Reading a nanobody interface with a leucine-rich repeat protein

The target is a leucine-rich repeat domain-containing protein from Prevotella sp. P5-126, possibly just one domain of it, and the binder is a nanobody.

Target sequence: MGLKCYTVYNGTKIIGDNAFYISKIESIISPNGLTCIGNAAFCGCANLKEIKLPDTLTEIGEGAFCGCI

Starting nanobody: QVQLVESGGGLVQAGGSLKVSCAASGRTFRIISMAWFRQAPGKEREFVSGINLYGNTKYADSVKGRFTISRDNTKNTVSLQMDSLKPEDTAVYYCAAALNYTRYITNPNRYDYWGQGTQVTVSS

The site lies in the target's loops between C45 and I69, where charged K49, E50, K52 and D55 mix with hydrophobic L53, L57, I60 and F65. The nanobody's CDR3 initially lies along target A46 to L53, with CDR1 near target L57 and CDR2 near target F65. Numbering is sequential along each chain, with no antibody scheme.

All structures and binding effects here are computed, not measured, and may be mistaken. Every mutation is in the nanobody, and each mutant is compared with the parent sequence, the best design up to that point.

F29K/N56D leaves predicted binding about unchanged, so the parent sequence stays. In CDR1, F29 rests against target L57 and T58, whereas lysine finds no lasting partner. Position 56 in CDR2 has none before or after. The aromatic contact therefore looks dispensable.

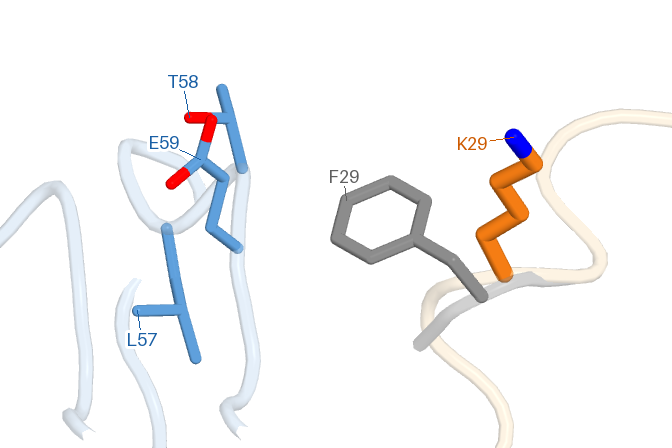
F29K near target L57, T58 and E59, with the old side chain gray, the new one orange and target residues blue. Dashes in these pictures mark polar contacts in a single prediction; the text counts only contacts that most of the models share.

N100D/T102I gives a large predicted loss. In the parent's CDR3, N100 hydrogen-bonds to the backbone of target L53, and T102 to target E50. The mutant cannot be placed reliably on the target. Aspartate lacks the amide's hydrogen-bond donor and isoleucine lacks the hydroxyl, so either could be responsible.

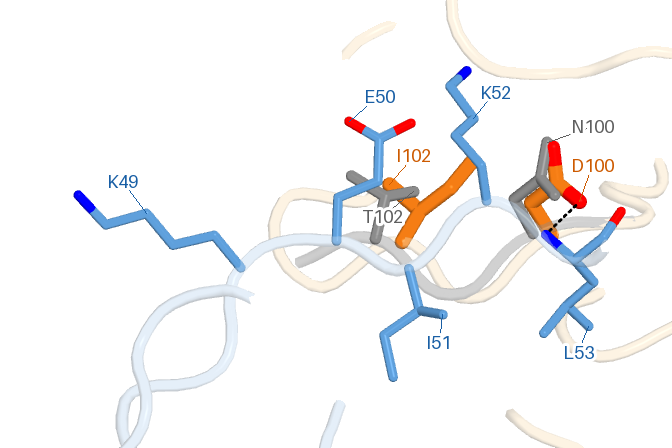
N100D/T102I beside target K49 to L53.

R30D/R103F is a much poorer predicted binder, with no trustworthy bound model. Both parent arginines bond to target backbone: R30 in CDR1 at L53 and P54, and R103 in CDR3 at A46, L48 and K49. Neither replacement side chain can donate to a carbonyl oxygen, which may explain the result.

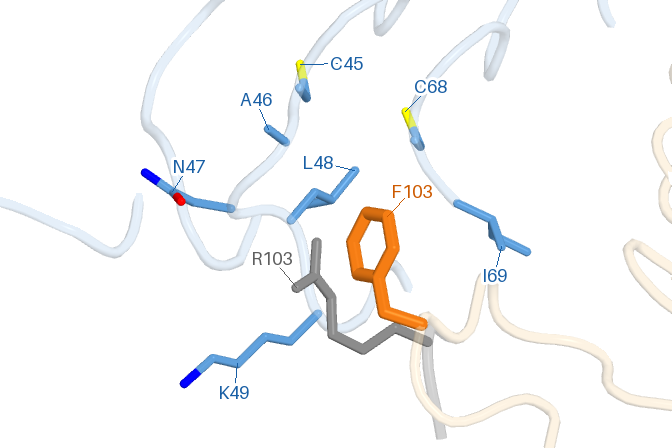
R103F beside target C45 to K49, C68 and I69.

Y54D/N56D brings a predicted gain and becomes the parent sequence. In CDR2, Y54 lies against target G63, F65 and C66 and bonds to the backbone of A64 and F65. D54 extends that bonding across target G63 to C66, while the previously idle position 56 reaches the backbone of target G67. Carboxylates plausibly suit this loop by accepting bonds from its backbone NH groups. N56D made no contact in the earlier mutant, so it may depend on Y54D.

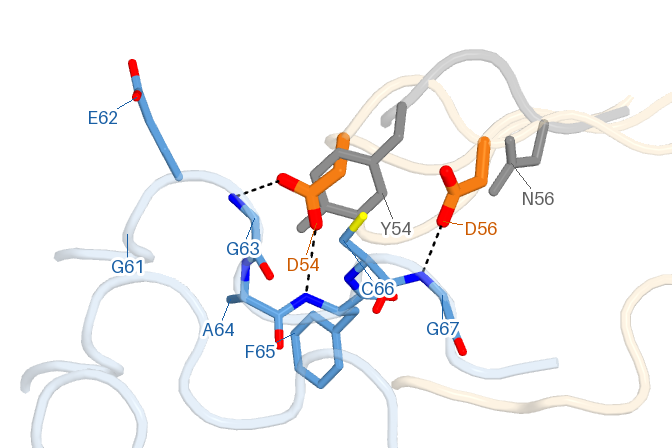
Y54D/N56D along target G61 to G67.

With Y101V/T102D, the predicted loss is large and no dependable pose emerges. The parent's Y101 in CDR3 nestles among target L48 to I51, F65 and C68, a space valine is probably too small to fill. Aspartate at 102 would also put a negative charge beside target E50. The two effects cannot be separated.

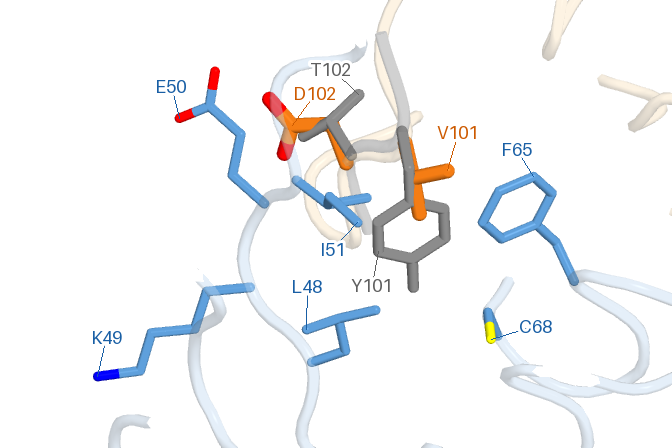
Y101V/T102D with target L48 to I51, F65 and C68.

F29K/A98S is a better predicted binder, and both mutations are carried forward. K29 gives up the phenylalanine's contact with target L57 and T58 and only grazes I60. Position 98 in CDR3 has no stable target contact either way. Nearby, binder R30 settles against target L57 but loses a salt bridge to D55. These contacts do not explain the gain.

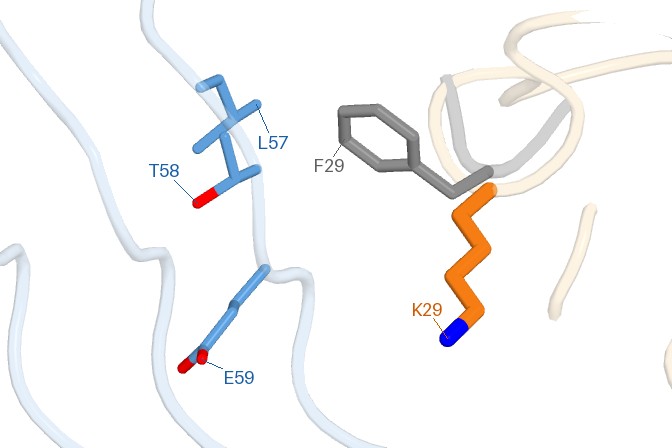
F29K near target L57, T58 and E59.

N52I yields a predicted gain and joins the parent sequence. In CDR2, asparagine only brushes target F65, whereas isoleucine sits against target I69, a hydrophobic pairing that probably helps. The neighbors adjust too: binder I32 regains contact with target F65, and binder D56 engages target C66 and C68 as D54 lets go of F65 and C66.

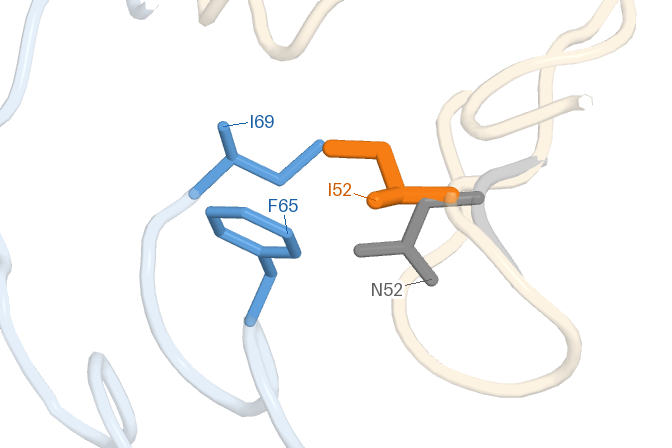
N52I with target F65 and I69.

L53P makes no clear difference to predicted binding and is not kept. The binder's L53, in CDR2, leans on target I60 and F65, while proline makes only glancing contact with F65 and I69. Binder Y101 picks up target I69, perhaps compensating.

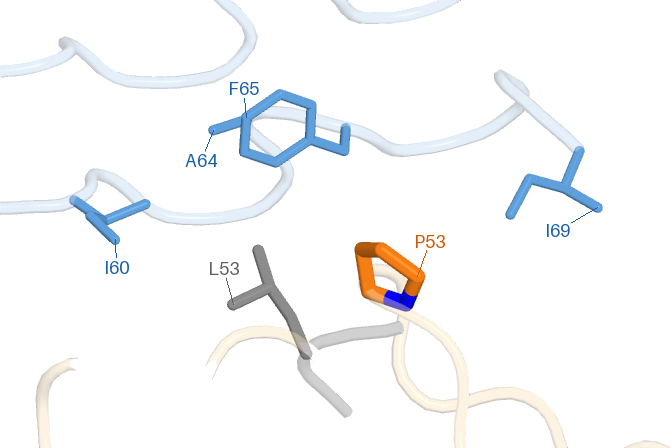
L53P among target I60, A64, F65 and I69.

For L53M/R103Q, the result is a predicted loss. Methionine keeps target I60 but leaves F65. Glutamine keeps the bonds to target A46 and K49 but drops those to the backbone of L48 and C68. Since position 53 tolerates proline, the likelier cause is losing arginine's long reach and branched donor group, though neither mutation is tested alone.

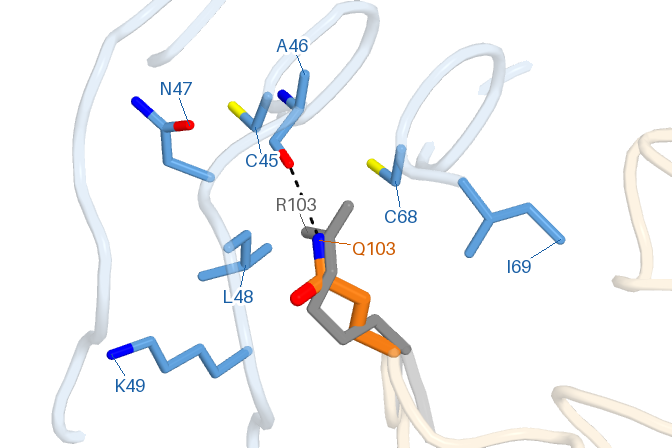
R103Q beside target C45 to K49, C68 and I69.

R30L is about level with the parent sequence in predicted binding and is set aside. Arginine bonds to the backbone of target P54 and touches L57, while leucine spreads over target L57, T58 and I60. Hydrophobic contact seems to be an even trade for the polar bond.

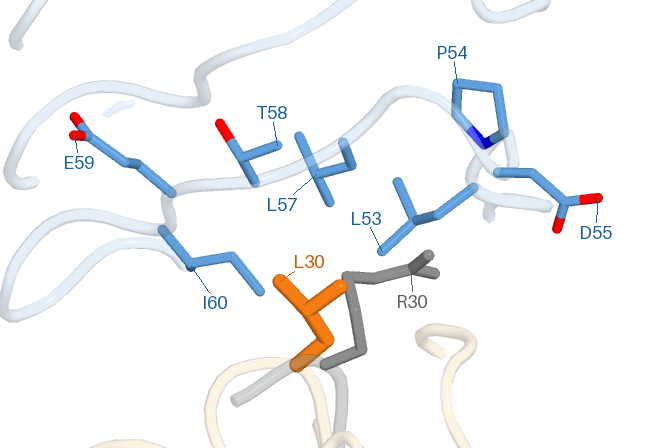
R30L facing target L53 to D55 and L57 to I60.

N100L, by itself, causes a large predicted loss. Leucine still touches target K52 and adds E50, but the hydrogen bond to the backbone of target L53 disappears. Because the side chains are similar in size, the polar amide is probably what matters.

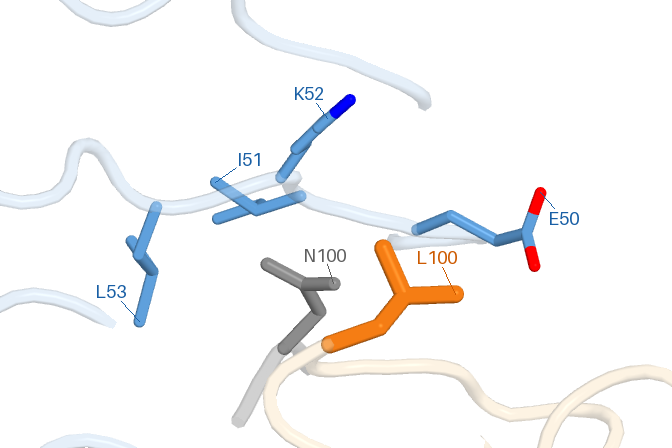
N100L beside target E50 to L53.

Y101W/T102S is a poorer predicted binder. Tryptophan occupies much the same pocket and reaches target I69, but loses tyrosine's bond to the backbone of target L48. Binder D56 also loses hold of target C66 and C68. Serine preserves the bond to target E50, so suspicion falls on the bulkier ring with no hydroxyl.

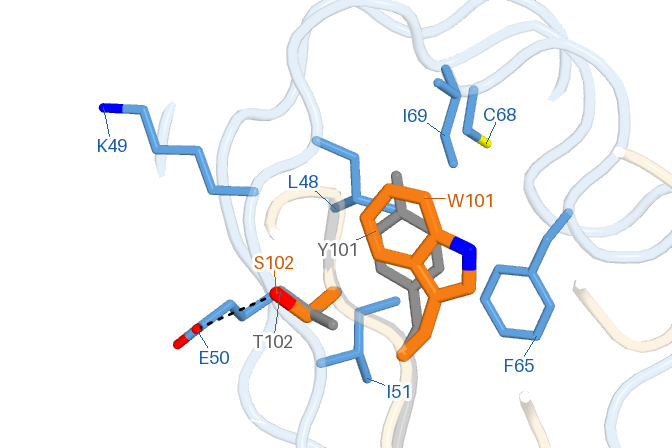
Y101W/T102S with target L48 to I51, F65, C68 and I69.

Y101Q produces a large predicted loss, leaving no credible bound model. Glutamine can form hydrogen bonds, but it lacks the broad ring that tyrosine sets against target L48, I51, F65 and C68. Polarity alone appears insufficient in this pocket.

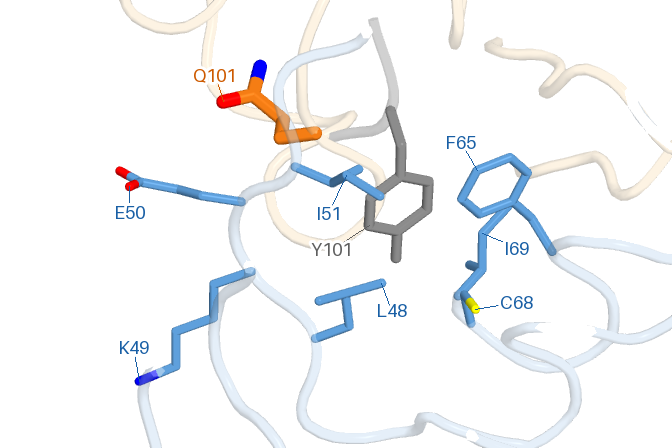
Y101Q among target L48 to I51, F65, C68 and I69.

A predicted loss follows R103P/Y104W. Proline touches target K49 and E50 but forms none of arginine's hydrogen bonds. With no backbone NH, it cannot donate even a main-chain bond to target K49. Tryptophan at 104 in CDR3 covers target K49 and E50 as tyrosine does, making proline the more plausible cause.

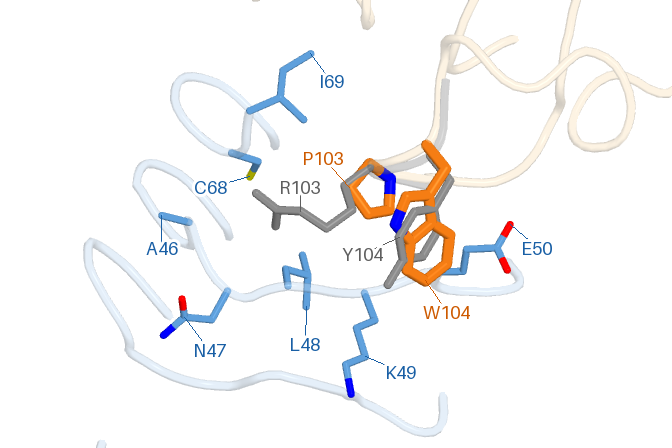
R103P/Y104W near target A46 to E50, C68 and I69.

T102S has essentially no effect on predicted binding, and threonine is retained. Both residues touch and hydrogen-bond to target E50, so the methyl group seems optional. This also supports attributing the Y101W/T102S loss to tryptophan.

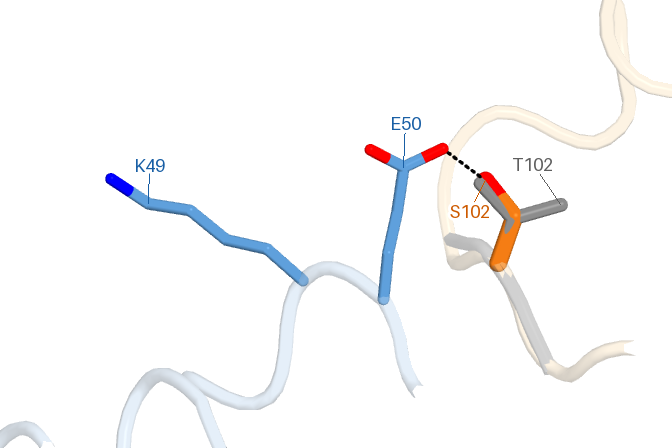
T102S beside target K49 and E50.

R30K/N100Q is a poorer predicted binder. Lysine bonds to the backbone of target D55 in place of P54 and leaves L57, while binder R27 loses its interactions with target D55. Glutamine retains asparagine's contacts with target K52 and L53. The cost could come from the rearranged CDR1 or from the longer amide.

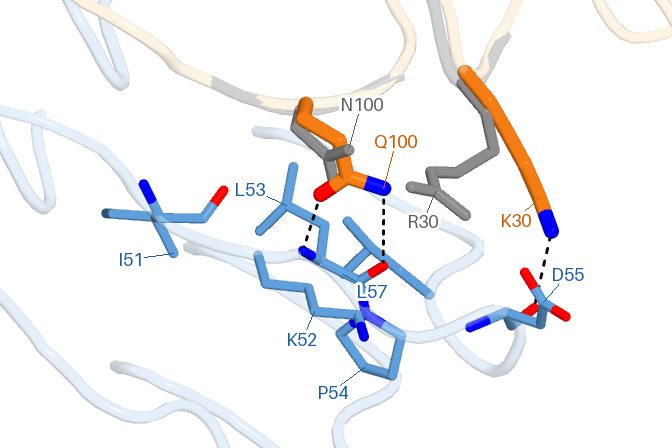
R30K/N100Q along target I51 to D55 and L57.

The best design overall carries F29K/N52I/Y54D/N56D/A98S. It is a much better predicted binder than the start, although confidence in its modelled interface is only moderate.

Final nanobody: QVQLVESGGGLVQAGGSLKVSCAASGRTKRIISMAWFRQAPGKEREFVSGIILDGDTKYADSVKGRFTISRDNTKNTVSLQMDSLKPEDTAVYYCAASLNYTRYITNPNRYDYWGQGTQVTVSS

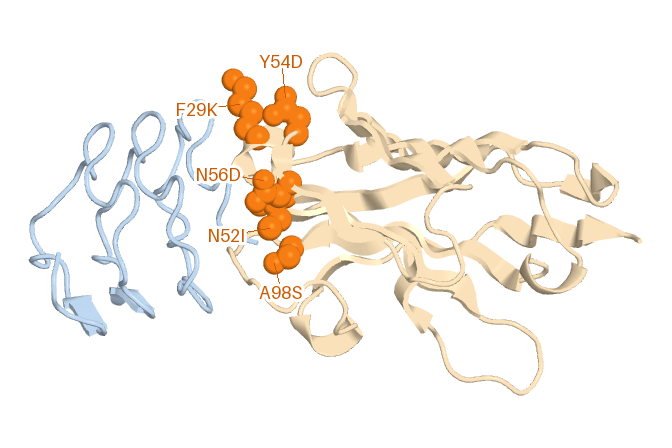
The whole final complex, with the target pale blue, the binder pale orange and side chains that differ from the start as orange spheres.

The predictions favor a binder whose CDR3 satisfies the target's exposed backbone. That means asparagine at 100 for target L53, tyrosine at 101 for both the pocket near target F65 and the backbone of L48, and probably arginine at 103 for target A46, L48 and C68. A small hydroxyl side chain at 102 suits target E50, which also forms a salt bridge with binder R110.

In CDR2, they favor isoleucine at 52 against target I69 and the aspartate pair at 54 and 56, of which D56 is the one bonding to the backbone of target G67 to I69 in the final model. Binder positions 29, 30 and 53 are more forgiving, accepting lysine, leucine and proline respectively. The predictions argue against leucine at 100, against losing or enlarging the ring at 101 and, less certainly, against removing hydrogen-bond donors at 102 or 103.